# Shaping a minibinder for the UPF0102 protein EIZ39_02500

Our target is the UPF0102 protein EIZ39_02500, from Bacillota.

Target sequence: MSSVQRGRYGEDTAVRFLQDRDYLILDRNVRLLRYEVDVVAQKDNTIIFIEIKARTNEGFGKGVEYVTVAKQKKLIRTACLYLKQHSLEHYLIRFDVISITLDSTNGTAKKIEHYINAFEVG

Starting minibinder, 94 residues: NKELIAFLRVLFDHLDAGENEAAAQLKERIAAIIAALEAGDVAAAIKDGEDTKQFQKDNFPMDPEEEKEDENEEVALDVKVAIDELINPELRAQ

The predicted pose of the binder on its target:
Amino acid sequence: MSSVQRGRYGEDTAVRFLQDRDYLILDRNVRLLRYEVDVVAQKDNTIIFIEIKARTNEGFGKGVEYVTVAKQKKLIRTACLYLKQHSLEHYLIRFDVISITLDSTNGTAKKIEHYINAFEVG
Amino acid sequence: NKELIAFLRVLFDHLDAGENEAAAQLKERIAAIIAALEAGDVAAAIKDGEDTKQFQKDNFPMDPEEEKEDENEEVALDVKVAIDELINPELRAQ
Repeated sequence: MSSVQRGRYGEDTAVRFLQDRDYLILDRNVRLLRYEVDVVAQKDNTIIFIEIKARTNEGFGKGVEYVTVAKQKKLIRTACLYLKQHSLEHYLIRFDVISITLDSTNGTAKKIEHYINAFEVG
Repeated sequence: NKELIAFLRVLFDHLDAGENEAAAQLKERIAAIIAALEAGDVAAAIKDGEDTKQFQKDNFPMDPEEEKEDENEEVALDVKVAIDELINPELRAQ
């Protein structure tokens, strides 16, 4: 499975995972100036911006470690751009990470980890 | 142009003009671009955008690979991208 195919499989897997848990998928692969958002979802009164990390068993990084203040501000600006573009300013926002460990031999999902609220806003 | 106006408004709000004269001037230039776009004067908006890019080059570190010292410098990079898309709409299609 190519790196492009792994990325598509990982994203599709994460979307199905979220849909099974009652998330409404609003957008995928959104470009906002210098930024990209993998998945934008809604649950209740919250818009969730989701980063998907798909990797093989050959490397195992820690899921969500420290998000620097600089990174947090960048993610918040990205969320603000999206909310303004879609007139969603009245919703709460949340940032999640979904980490998918793929089987190195066949490229299928071995493990799915959902890190809700990867950093707190404000 | 609605999308671009929305982005510029967000960037305007995220610039902290406090005691930062360059950021204050960038905010004024962004407001002028927005006003021109809202008036339908695309030629004026492009001219203001080109002038703003020169202002940024003179007052902000514009190398995207260089580590930025404050958030205004990151926002300035976002503003440049928005202006580039105004001047060259084909960049938005990438």

Every structure and every change in binding we discuss is a computer prediction, not a laboratory measurement.

## 1. Glutamate in place of Asp78

We begin in the binder's fourth helix, with glutamate in place of Asp78. The aspartate forms salt bridges with the target's Arg34 and Arg77, and it lies against the target's Tyr35 and hydrogen bonds to it.

This swap is predicted to be severely damaging, and the mutant has no reliable docked position. We have kept the charge and added just one methylene, so the likely lesson is that the carboxylate must sit at a particular distance from the helix.

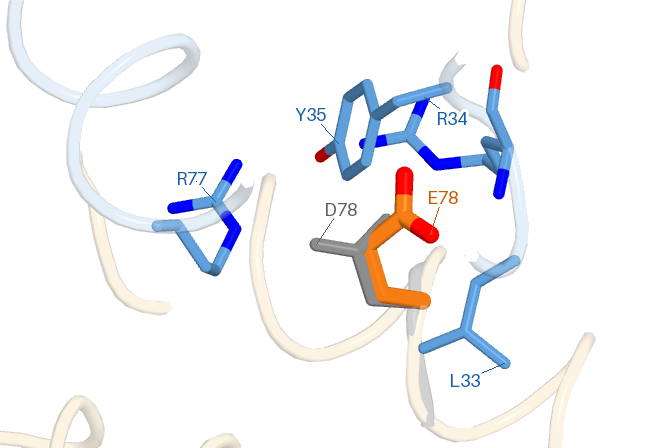
Glutamate (orange) in place of Asp78 (gray), laid onto the earlier pose, with the target's Leu33, Arg34, Tyr35 and Arg77 in blue. Dashes in these pictures mark polar contacts in a single prediction; only those that persist from model to model count as bonds in the text.

## 2. Glutamine in place of Glu71

On the same helix, we try glutamine in place of Glu71, which rests against the target's Lys73 and makes a salt bridge with its Arg77.

The modelled interface deteriorates. Glutamine only grazes those residues, and the salt bridge is gone. Since the shape is nearly unchanged, it is probably the negative charge that this basic patch favors.

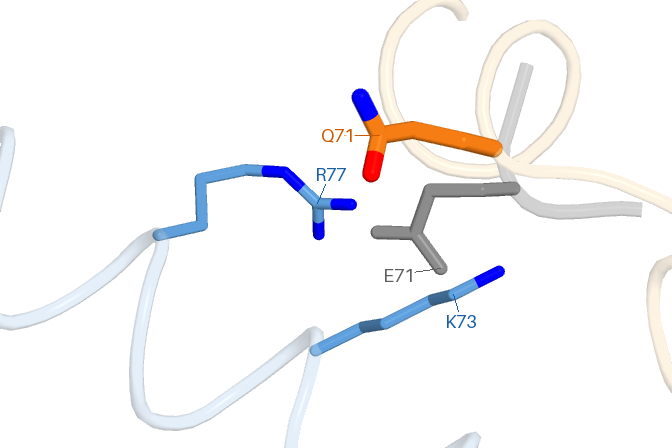
Glutamine in place of Glu71, with the target's Lys73 and Arg77.

## 3. Serine in place of Val75

Now consider serine in place of the binder's Val75, also in the fourth helix. The valine leans on the target's Arg77.

The mutant is predicted to bind far more weakly, with no dependable placement on the target. Arginine has a greasy stem beneath its charged tip, and a small polar serine may cover that stem poorly. The starting design remains the running best.

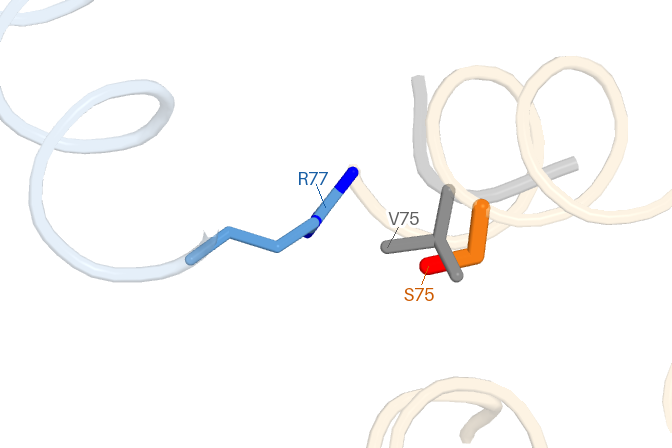
Serine in place of Val75, with the target's Arg77.

## 4. Serine in place of Val10, tyrosine in place of Asp78

Here the binder takes two swaps: serine in place of Val10 and tyrosine in place of Asp78. Val10, in the first helix, nestles against Cys80, Leu81 and Lys84 on a target helix. Asp78 ties together the target's Arg34, Tyr35 and Arg77.

Together they are predicted to be very damaging, and no convincing complex emerges. We have removed both a hydrophobic contact and a charge, so this mutant cannot tell us how to divide the blame.

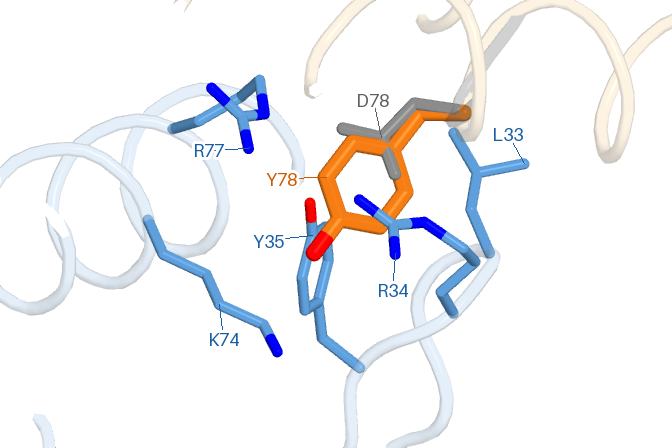
Tyrosine in place of Asp78, laid onto the earlier pose, with target residues including Arg34, Tyr35, Lys74 and Arg77.

## 5. Tyrosine in place of Asp78

Let's take tyrosine in place of the binder's Asp78 by itself, again changing the residue that bridges the target's Arg34 and Arg77.

The modelled interface deteriorates sharply, and the docking is uncertain. A large neutral ring presumably cannot stand in for a compact carboxylate. This swap is enough to account for the previous result, which leaves the effect of serine at position 10 unknown.

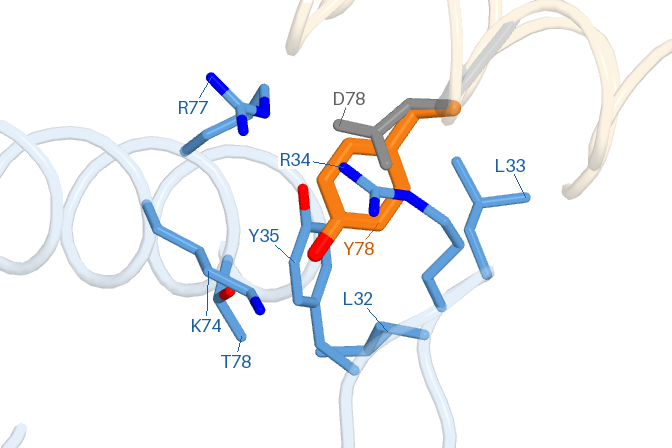
Tyrosine in place of Asp78, laid onto the earlier pose, with target residues including Leu33, Arg34, Tyr35 and Arg77.

## 6. Isoleucine in place of Arg9, serine in place of Asp78

This mutant has isoleucine in place of Arg9 and serine in place of Asp78. Arg9, in the binder's first helix, just brushes the target's Lys84, while Asp78 engages the target's Arg34, Tyr35 and Arg77.

Predicted binding is much weaker, and we get no trustworthy arrangement to inspect. Serine is small but cannot make salt bridges, so I suspect the lost charge, although we cannot separate that from the isoleucine.

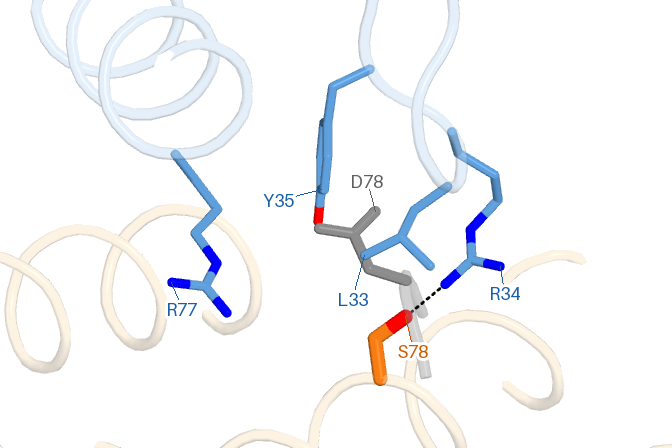
Serine in place of Asp78, with the target's Leu33, Arg34, Tyr35 and Arg77.

## 7. Isoleucine in place of Leu11

Next comes isoleucine in place of Leu11. From the binder's first helix, this leucine touches Leu33 in a target loop.

The swap is predicted to be highly damaging, leaving the binder without a well-defined position. That one contact hardly explains so large an effect. Isoleucine branches closer to the backbone, which might disturb the helix or its packing within the binder.

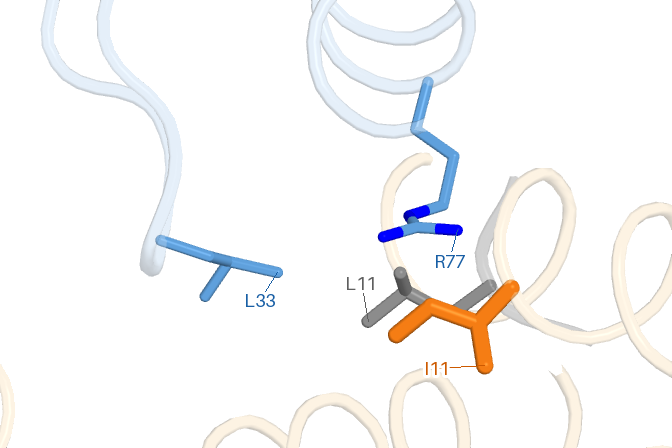
Isoleucine in place of Leu11, with the target's Leu33 and Arg77.

## 8. Lysine in place of Asp78

What about lysine in place of the binder's Asp78, the partner of the target's Arg34, Tyr35 and Arg77?

The modelled interface deteriorates badly, with no credible docking. A positive charge between arginines would be expected to repel them. Taken together, the swaps here suggest that the site needs both negative charge and short reach. Our running best is still the starting design.

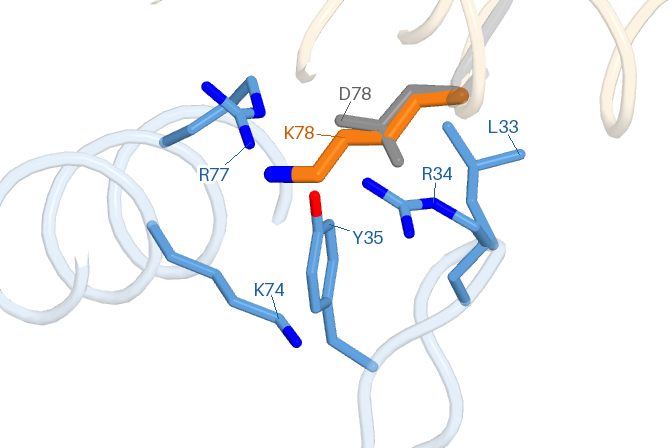
Lysine in place of Asp78, laid onto the earlier pose, with the target's Leu33, Arg34, Tyr35, Lys74 and Arg77.

## 9. Threonine in place of Glu3

Near the start of the binder's first helix, we put threonine in place of Glu3. The glutamate lies against the target's Gln85 and hydrogen bonds to it.

This mutant is predicted to bind much more tightly, and it becomes the running best. Thr3 still touches Gln85, though this model shows no hydrogen bond, and the binder's Ala6 now meets the target's Lys84. A shorter side chain may let the helix settle closer, but these modest changes only partly explain the gain.

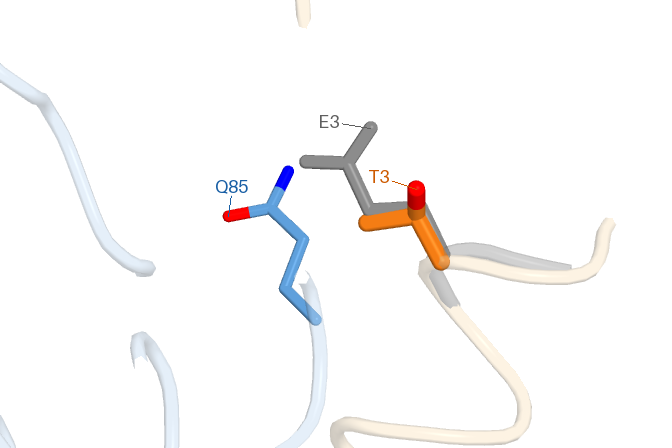
Threonine in place of Glu3, with the target's Gln85.

## 10. Tryptophan in place of Val10

With Thr3 carried forward, we try tryptophan in place of the binder's Val10, which sits against the target's Cys80, Leu81 and Lys84.

The prediction is for far weaker binding, and the complex cannot be placed with any assurance. Both residues are hydrophobic, so size is the likely problem: an indole ring may hold the helices apart where valine fits between them.

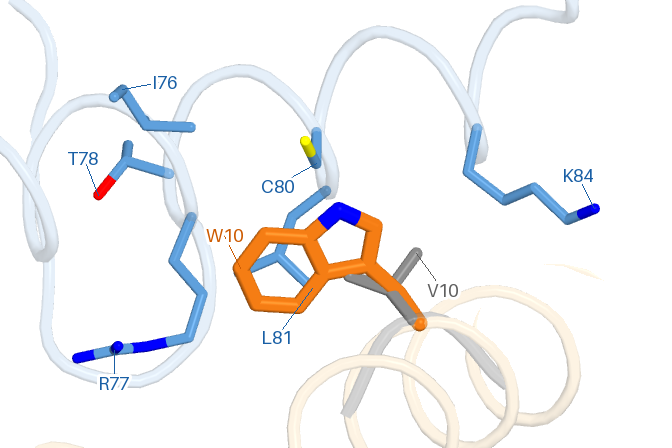
Tryptophan in place of Val10, laid onto the earlier pose, with target residues including Arg77, Cys80, Leu81 and Lys84.

## 11. Serine in place of Phe7

One turn away, we put serine in place of the binder's Phe7. Its ring spans the target's loop and helix, touching Leu32, Leu33, Leu81 and Gln85.

The swap is predicted to be tolerated, with no real gain, so the running best keeps phenylalanine. Ser7 hydrogen bonds to the target's Gln85, which the binder's Ala6 now touches too. The ring's contacts disappear, as do links from the binder's Glu85 and Leu91 to the target's Arg31. The new contacts may offset those losses.

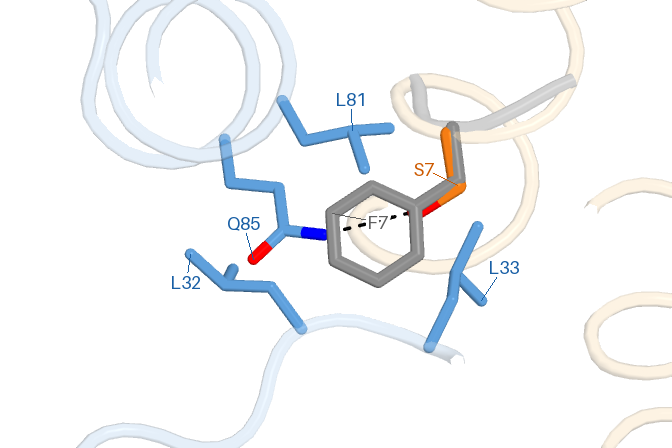
Serine in place of Phe7, with the target's Leu32, Leu33, Leu81 and Gln85.

## 12. Tryptophan in place of Val75

Back in the fourth helix, we try tryptophan in place of Val75, the binder residue leaning on the target's Arg77.

The modelled interface is about as good as before, and we stay with valine. Trp75 also lies against Arg77. The binder's Glu71 gains a salt bridge to the target's Lys73, and its Glu74 reaches Arg77. Meanwhile, the binder's Leu11 and His14 lose touch with Arg77, and Leu11 also leaves the target's Leu33. Recalling the serine result, we can infer that nonpolar surface matters at position 75, with room for extra bulk.

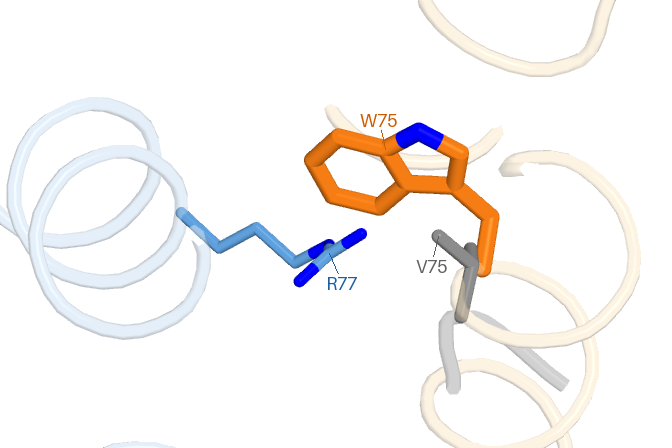
Tryptophan in place of Val75, with the target's Arg77.

## 13. Glutamine in place of Arg9, tryptophan in place of His14

Both swaps here are in the binder's first helix: glutamine in place of Arg9 and tryptophan in place of His14. In the running best, Arg9 rests on the target's Lys84, and His14 touches its Arg77 and Cys80.

The pair is predicted to be advantageous, and this becomes our running best. Gln9 stays against Lys84, while Trp14 keeps the histidine's partners and adds the target's Leu81. The binder's Glu71 trades its packing against the target's Lys73 for a salt bridge. The binder's Val10 loses contact with Cys80, and its Leu11 with Arg77.

The larger ring may cover the target helix better, and glutamine may relieve repulsion beside a lysine. Because they arrive together, neither swap can claim the credit.

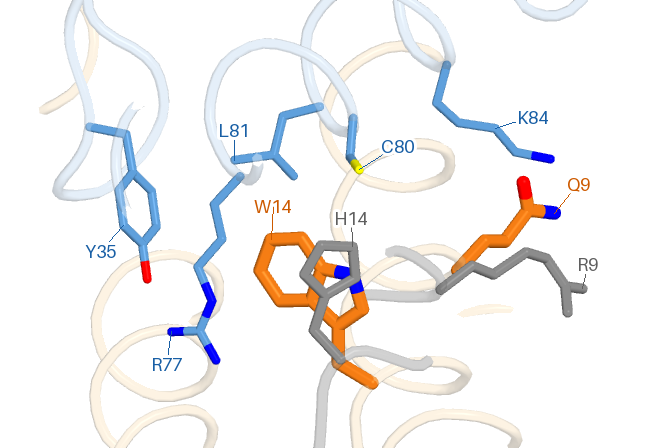
Tryptophan in place of His14 and glutamine in place of Arg9, with the target's Tyr35, Arg77, Cys80, Leu81 and Lys84.

## 14. Lysine in place of Thr3

Carrying Thr3, Gln9 and Trp14, we try lysine in place of Thr3. In this running best, the threonine both touches the target's Gln85 and hydrogen bonds to it.

The mutant is predicted to bind more weakly. Lysine keeps the contact but loses the hydrogen bond. Threonine has now outperformed long side chains of either charge, which suggests that a compact polar residue suits this spot.

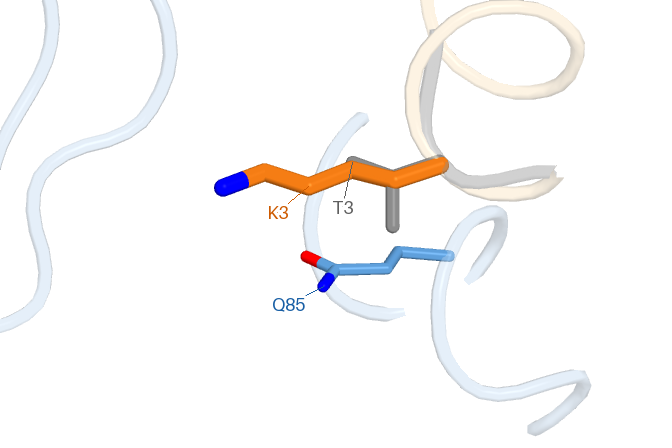
Lysine in place of Thr3, with the target's Gln85.

## 15. Lysine in place of Thr3, tryptophan in place of Val10

Now we combine lysine in place of Thr3 with tryptophan in place of Val10. The binder's Thr3 hydrogen bonds to the target's Gln85, and its Val10 touches the target's Leu81 and Lys84.

The modelled interface deteriorates drastically, and no reliable complex forms. Each swap has been unfavorable alone. Since lysine by itself costs less, crowding by the tryptophan is probably the larger factor.

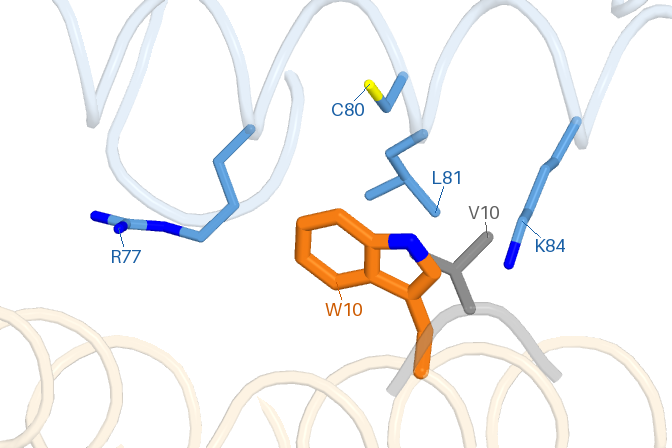
Tryptophan in place of Val10, with the target's Arg77, Cys80, Leu81 and Lys84.

## 16. Serine in place of Phe7, alongside Gln9 and Trp14

We revisit serine in place of the binder's Phe7, now with Gln9 and Trp14 present. The ring still touches the target's Leu32, Leu33, Leu81 and Gln85.

This time the swap is predicted to be damaging, and phenylalanine stays. Ser7 again hydrogen bonds to Gln85, the binder's Ala6 reaches that same residue, and its Val10 regains the target's Cys80. But the binder's Trp14 shifts from the target's Cys80 and Leu81 to Ile76. Perhaps Phe7 helps hold the helix where Trp14 fits best, which would explain why serine is tolerated only in the earlier design.

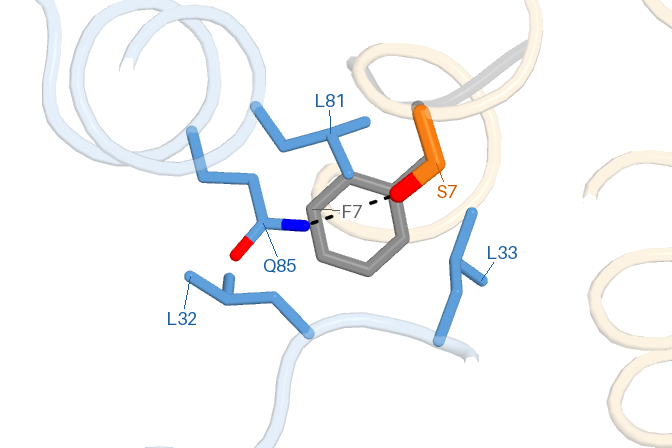
Serine in place of Phe7, with the target's Leu32, Leu33, Leu81 and Gln85.

## What this target wants from a binder

The best design overall is mutant 13, with threonine in place of Glu3, glutamine in place of Arg9 and tryptophan in place of His14. It has a confidently modelled interface and is predicted to bind much more tightly than the starting design.

Final sequence: NKTLIAFLQVLFDWLDAGENEAAAQLKERIAAIIAALEAGDVAAAIKDGEDTKQFQKDNFPMDPEEEKEDENEEVALDVKVAIDELINPELRAQ

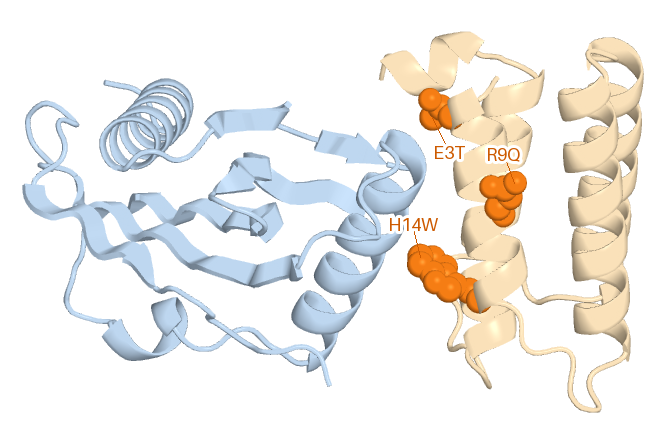
The whole final complex, with the target in pale blue, the binder in pale orange and the side chains that differ from the start as orange spheres.

On the binder's fourth helix, the predictions favor acids facing the target's basic patch. Aspartate at 78 serves Arg34, Tyr35 and Arg77, and glutamate at 71 pairs with Lys73 and Arg77. Position 75 appears to need nonpolar surface. The binder's Glu74, Leu77 and Val81 also contact the target's loop around Arg34, though we have not varied them.

On the first helix, the predictions favor a compact threonine at 3 beside the target's Gln85, followed by hydrophobic residues facing its Leu33 and Leu81: phenylalanine at 7, a small valine at 10 and leucine at 11. Glutamine at 9 and tryptophan at 14 are favored as a pair.

They argue against lengthening, neutralizing or reversing the charge of the binder's Asp78, and against neutralizing Glu71. They also disfavor serine at 75, a long charged residue at 3, a bulky ring at 10, isoleucine at 11, and serine at 7 once Gln9 and Trp14 are present.